The problem at this site is one of mixed chemistry. The target, a DUF6036 domain-containing protein from Nitrosotenuis, presents a surface built mostly from helices, where nonpolar and aromatic side chains lie among acids, bases and amides. A binder has to cover the greasy part without stranding charges at its edges. The binder here was a 75-residue minibinder that used two of its helices, called helix 1 and helix 2 below. The structures and the verdicts on binding all came from a computational model; none of them was measured.

Target sequence: MKPLVREAIDINKELDGVIFIGAIAVYFHTKTMRESQDIDFAMVKPISDKELEEKDYKTRQEGRKQVTRTPRGVKIDIFSHDVSGIPINVIKDTSVEIQEGKAKIRVIGLEALLVAKHRAQRDQDVEDIKELVRRKHKSINYEILRQISQNDTEYEQIMTAINFWKNS

Starting binder sequence: GLPGETPGERAERITRKVISFIRWVPLSFKVYVKEQLERYADGEITEDEAVANIRNGAEALIGALIRFIRKQLAQ

Here is the predicted structure of the unmutated complex.
């Protein structure tokens, strides 16, 4: 088991209501993962700095920004309002449960993940869209994708990307 | 067109949709080219195959963009 995947499982045991997003979510959907050092997750109920501190999750100034690390030193980012403009309740409502070994892990749904990466538009996000589409295009719920998309134009942009990677 | 929309307003609306998407082609091409060159370096495909794939990928990406633009113009 990859160290970052084990860390996600540990976070899932230590904190309630975690919904994994980002690169680790690509792993849970595809069982492949580019190198990553961080774990991103959403929580509908915000967790306070005090509650994190009590669980030995430490926030410190590192350079120009505040960084939160797990007890094992892994950098995390927690999202409680939105993920790339997708409301956190939509993230929860469209999330899925994935079995990883004996653990049941809640993960951002395939459709919301595609929308989030489409909006981010970094090289790594395009790479992730490629992997998600090639491995999981048959699992995409297009009604959910349309509902999460801001409007028909965004839906059509994402469909264009899906069709390209599906056929290439 | 939208109800009451002038030809100028339609052009601006379509332009915004196209411009908001136009960056997708070079980003996707970069990712696709990198993949083909890695496959070549790993011995999975030949140089000629990589070049053909890159050409075909470019044509497919441009075709996809043109189809998107045509769909916007038809609305």

In this first parent, helix 1 of the binder did most of the work. Its Phe21 lay against the target's His118, Gln157 and Thr160, Trp24 against Thr160, Ala161 and Phe164, and Val31 against Val126, Glu127, Lys130 and Trp165. Binder Lys30 formed a salt bridge with target Asp123, and binder Glu35 did so with Lys130 and Arg134. From helix 2, Ala60 and Leu61 met target Phe164, Phe68 covered Glu156 and Gln157, and Lys71 paired with Glu156.

The first variant combined p.Phe21Arg and p.Ser28Tyr on helix 1 with p.Phe68Trp on helix 2. It was disfavored by the calculation, and the parent stood. Arg21 lost Phe21's packing on target His118 and Thr160, touching Thr153 instead. Tyr28 reached Val126, Ile129 and Ala161 besides Trp165, and Trp68 added Thr153. More contact did not mean a better prediction; a charged side chain replacing nonpolar Phe21 may have been the cost, though the three substitutions were not separated.

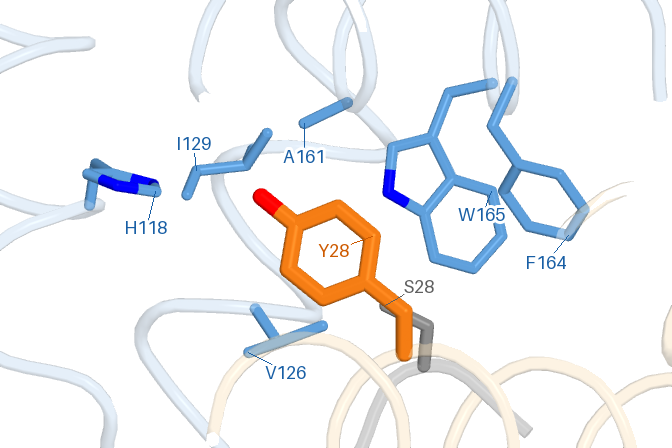
Close-up of p.Ser28Tyr, with the old side chain gray, the new one orange and target residues, including Val126, Ala161 and Trp165, blue. Dashes in these pictures mark polar contacts in a single prediction; the discussion ignores those that don't recur across predictions.

Next came p.Glu35Met on helix 1 with p.Phe68Leu on helix 2. The calculation strongly disfavored the pair, so the parent was kept. Glu35 had bridged target Lys130 and Arg134, despite sitting near the like-charged Glu131, while Phe68 had covered Glu156 and Gln157. The model gave no dependable placement for this variant, so its new contacts cannot be read. Methionine carries no charge to answer the two bases, which probably hurt.

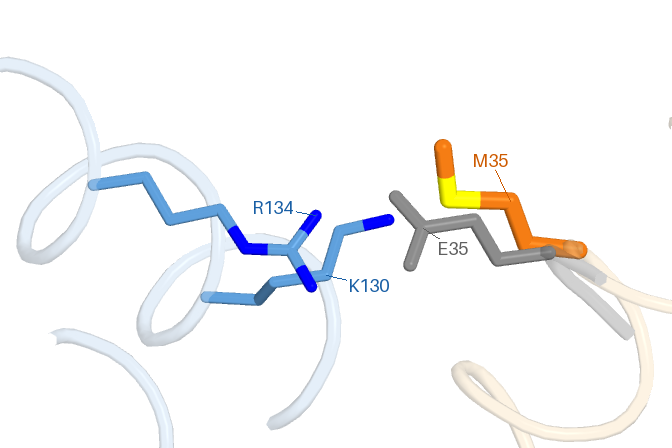
Close-up of p.Glu35Met, the variant laid onto the earlier design's pose, with target Lys130 and Arg134.

A subtler pair followed, p.Val31Ile on helix 1 and p.Leu61Tyr on helix 2. This too was disfavored, and the parent did not change. Ile31 kept target Val126, Glu127 and Trp165, exchanging Lys130 for Asp123. Tyr61 held Phe164 and added Thr160. Elsewhere, Trp24 moved from Phe164 to His118, and Lys17 lost Thr153. These contacts do not clearly explain the result.

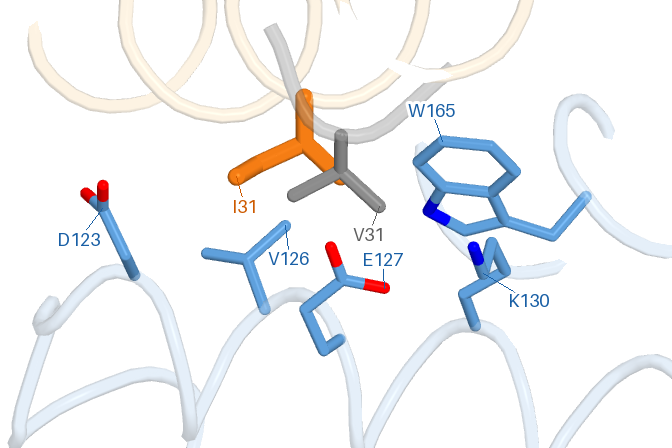
Close-up of p.Val31Ile, with target Asp123, Val126, Glu127, Lys130 and Trp165.

The variant with p.Pro26Ala and p.Leu37Phe, both on helix 1, was neither favored nor disfavored, and the parent was retained. Neither position had a steady target contact before or after, which fits a flat outcome. Trp24 nevertheless shifted in the model, gaining a hydrogen bond to target His118 and packing on Ile129 while leaving Thr160 and Phe164.

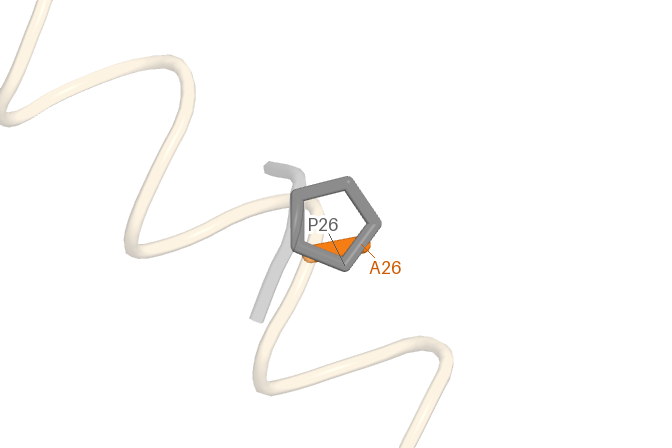
Close-up of p.Pro26Ala, where no target residue is close enough to be drawn.

Position 31 was changed again in p.Val31His, together with p.Leu61Ile on helix 2. The calculation disfavored this variant, leaving the parent in place. His31 formed hydrogen bonds to target Asp123 and Glu127, but Val31's packing on Lys130 and Trp165 was gone. Ile61 still met Phe164. New polar contacts probably did not repay the lost nonpolar cover, although Leu61 had changed as well.

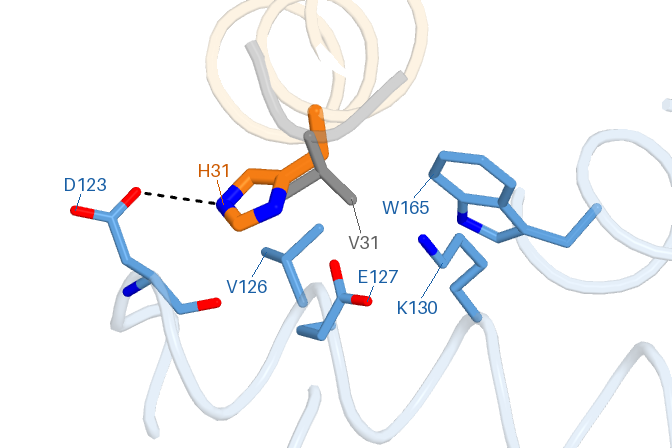
Close-up of p.Val31His, with target Asp123, Val126, Glu127, Lys130 and Trp165.

Two helix 1 substitutions, p.Phe21Ser and p.Ser28Gln, made up the next variant. It was disfavored, and the parent carried on. Ser21 kept only a marginal touch on target Gln157, where Phe21 had also covered His118 and Thr160. Gln28 stayed against Trp165 and gained a hydrogen bond to it. The likeliest loss was the bulk of Phe21, which a small polar serine could not replace.

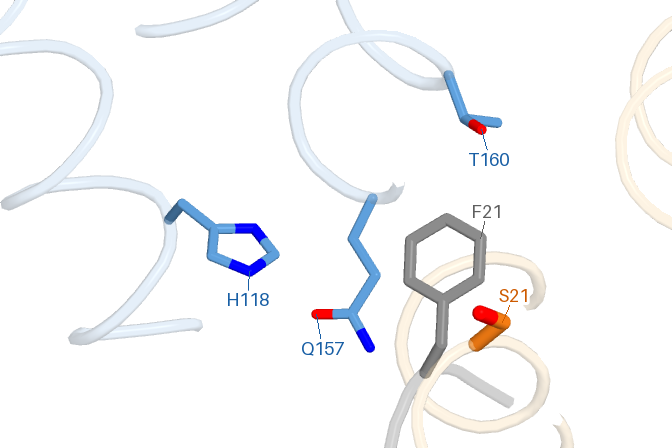
Close-up of p.Phe21Ser, with target His118, Gln157 and Thr160.

Then p.Phe21Ile on helix 1 was paired with p.Ala60Phe on helix 2. The calculation favored this variant, and it became the new parent. Ile21 gave up target His118 and Thr160 but kept Gln157 and met Thr153. Phe60 went beyond Ala60's contact with Phe164 to reach Thr160 and Asn163. The added aromatic surface on helix 2 may have outweighed what position 21 lost, but the pair was never split.

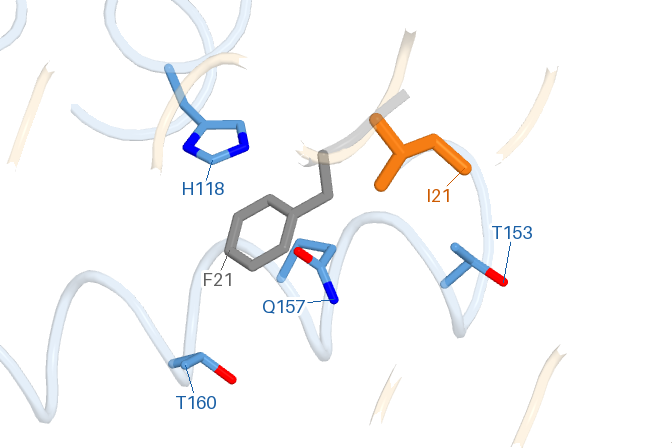
Close-up of p.Phe21Ile, with target His118, Thr153, Gln157 and Thr160.

On this new parent, p.Leu27Phe on helix 1 was tried with p.Phe68Leu on helix 2. The variant was strongly disfavored and was not carried forward. Phe27 kept target Gln121 but lost Val126. Leu68 touched Glu156 in place of Thr153 and Gln157, and Ile21 came off Gln157. Larger was not better at position 27 here, perhaps because the space suited leucine, but the loss of Phe68's aromatic ring may have mattered as much.

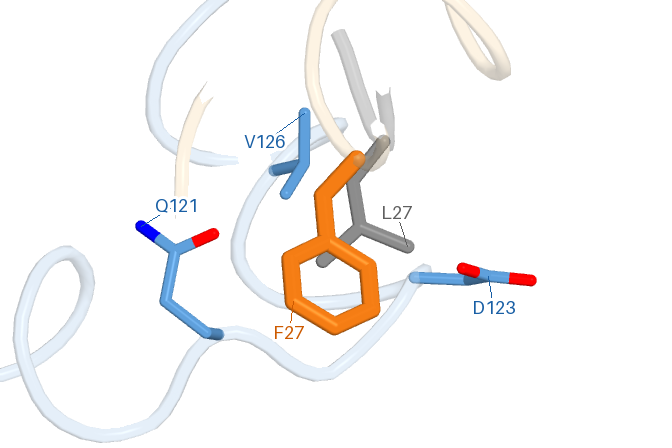
Close-up of p.Leu27Phe, with target Gln121, Asp123 and Val126.

The variant carrying p.Arg23His and p.Lys30Asp on helix 1 and p.Ala64Glu on helix 2 was strongly disfavored, so the parent remained. His23 lost Arg23's packing on target Gln121, and Asp30 lost the salt bridge to Asp123. Glu64 gained packing and a hydrogen bond on Asn163, where Ala64 had only grazed Thr160. Placing an acid where a base had faced Asp123 is a plausible main cost, though not an isolated one.

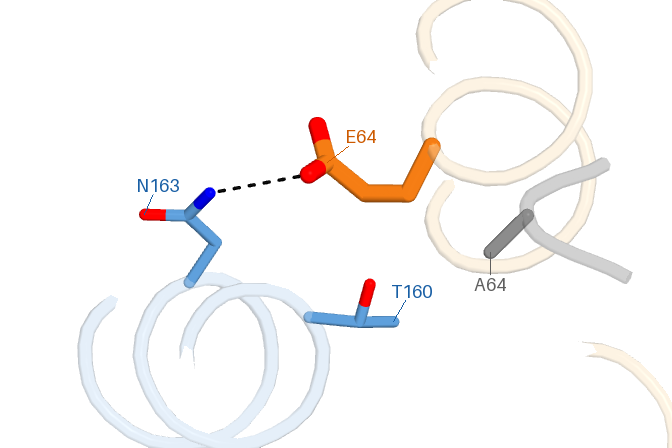
Close-up of p.Ala64Glu, with target Thr160 and Asn163.

Helix 1 was altered twice more by p.Trp24Leu and p.Glu35Ala. Again the result was strongly disfavored, and the parent was unchanged. Trp24 had packed on target His118, Thr160 and Ala161 and hydrogen-bonded to Gln121 and Gln157; Leu24 kept packing only on Gln157 and Thr160. Ala35 lost both salt bridges, to Lys130 and Arg134. Lost aromatic surface and lost charge pairing probably both contributed.

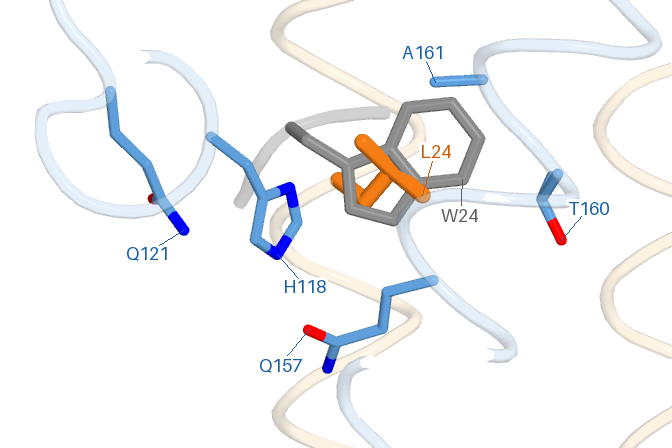
Close-up of p.Trp24Leu, with target His118, Gln121, Gln157, Thr160 and Ala161.

A triple variant joined p.Ile21Asn on helix 1 to p.Leu61Ile and p.Phe68Ile on helix 2. The calculation strongly disfavored it, and the parent stayed. Asn21 only skimmed target Thr153, Glu156 and Gln157, and Ile68 lost steady contact altogether, while Ile61 still met Phe164. Ser20 and Lys17 gained hydrogen bonds to Gln157 and Thr153. These probably could not replace the nonpolar packing lost at 21 and 68.

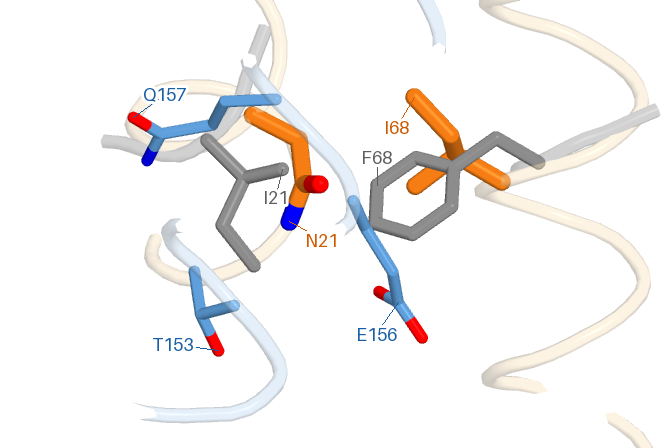
Close-up of p.Ile21Asn and p.Phe68Ile, the old binder laid onto the new pose, with target Thr153, Glu156 and Gln157.

Helix 1 next received p.Ile21Phe, restoring the original residue, and p.Ser28Leu. This variant was favored and became the parent. Phe21 packed on target Glu156 and Gln157, and Leu28 on Ala161 and Trp165, where Ser28 had touched Phe164 and Trp165. Ser20 gained hydrogen bonds to Gln157, whereas Trp24 lost its own to Gln121 and Gln157. Nonpolar leucine probably suited the greasy patch better than serine, but the credit is shared with Phe21.

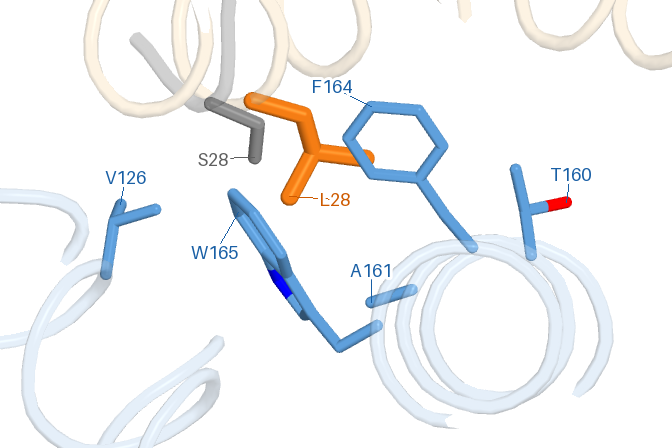
Close-up of p.Ser28Leu, with target Val126, Thr160, Ala161, Phe164 and Trp165.

With p.Ala11Val on helix 1 and p.Glu49Gln on helix 2, the calculation saw no meaningful difference, and the parent was kept. Neither residue had a steady target contact before or after, which is consistent with that verdict.

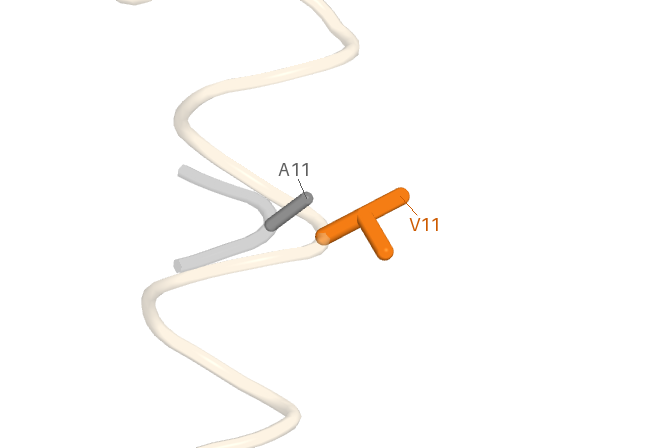
Close-up of p.Ala11Val, where no target residue is close enough to be drawn.

Three helix 1 substitutions, p.Pro26Ser, p.Tyr32His and p.Val33Ala, were then made together. The variant was favored and replaced the parent. His32 kept target Phe164 but lost Tyr32's packing on Trp165, and positions 26 and 33 had no steady contact either way. Nearby, Leu27 gained Val126, Leu28 gained Thr160 and Val31 gained Lys130. The direct contacts do not say which substitution mattered.

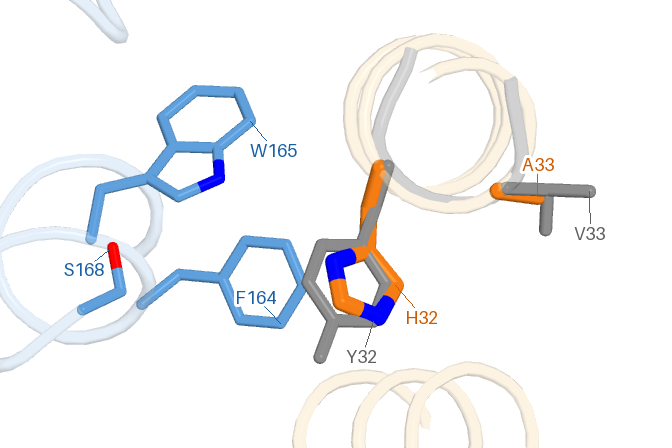
Close-up of p.Tyr32His and p.Val33Ala, with target Phe164, Trp165 and Ser168.

On that parent, p.Leu27Phe was combined with p.Leu28Ala, both on helix 1. The calculation strongly disfavored the variant, and the parent was left as it was. Phe27 kept target Gln121 and Val126, but Ala28 held only Phe164, losing Thr160, Ala161 and Trp165. Trp24 also left Gln121, Val126 and Ile129. The shorter side chain at 28 likely uncovered nonpolar surface.

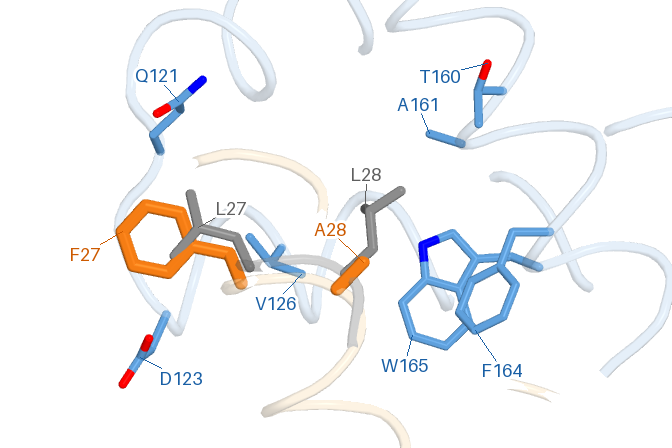
Close-up of p.Leu27Phe and p.Leu28Ala, with target residues including Gln121, Val126, Ala161, Phe164 and Trp165.

The best design overall was therefore the parent carrying p.Pro26Ser, p.Tyr32His and p.Val33Ala, with Phe21, Leu28 and Phe60 already in place. The calculation strongly favored it over the starting design.

Final binder sequence: GLPGETPGERAERITRKVISFIRWVSLLFKVHAKEQLERYADGEITEDEAVANIRNGAEFLIGALIRFIRKQLAQ

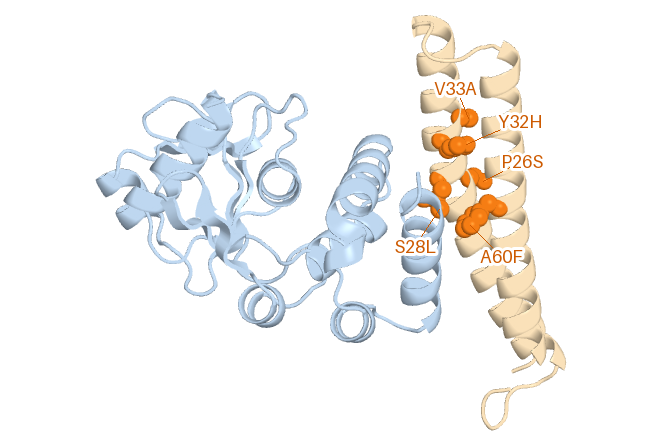
The whole final complex, with the target pale blue, the binder pale orange and the side chains that differ from the start shown as orange spheres.

For this target, the predictions favored a nonpolar stripe on helix 1 of the binder, framed by matched charges. Position 21 favored a nonpolar side chain: Phe and Ile appeared in favored variants, Arg, Ser and Asn only in disfavored ones. Trp24 and Leu27 were best left alone, and Leu28 went with the better predictions where Ser, Tyr, Gln and Ala did not. Val31 outlasted both Ile and His. On helix 2, Phe60 came in with a favored pair, Leu61 was never improved upon, and Phe68 outlasted Trp, Leu and Ile. At the edges, the predictions favored keeping Lys30 opposite target Asp123 and Glu35 opposite Lys130 and Arg134; Lys71, facing Glu156, was never varied. What to avoid was polar or shortened side chains in the stripe, and lost or reversed charges beside it. Because every variant combined substitutions, these remain leanings for single positions, not proofs.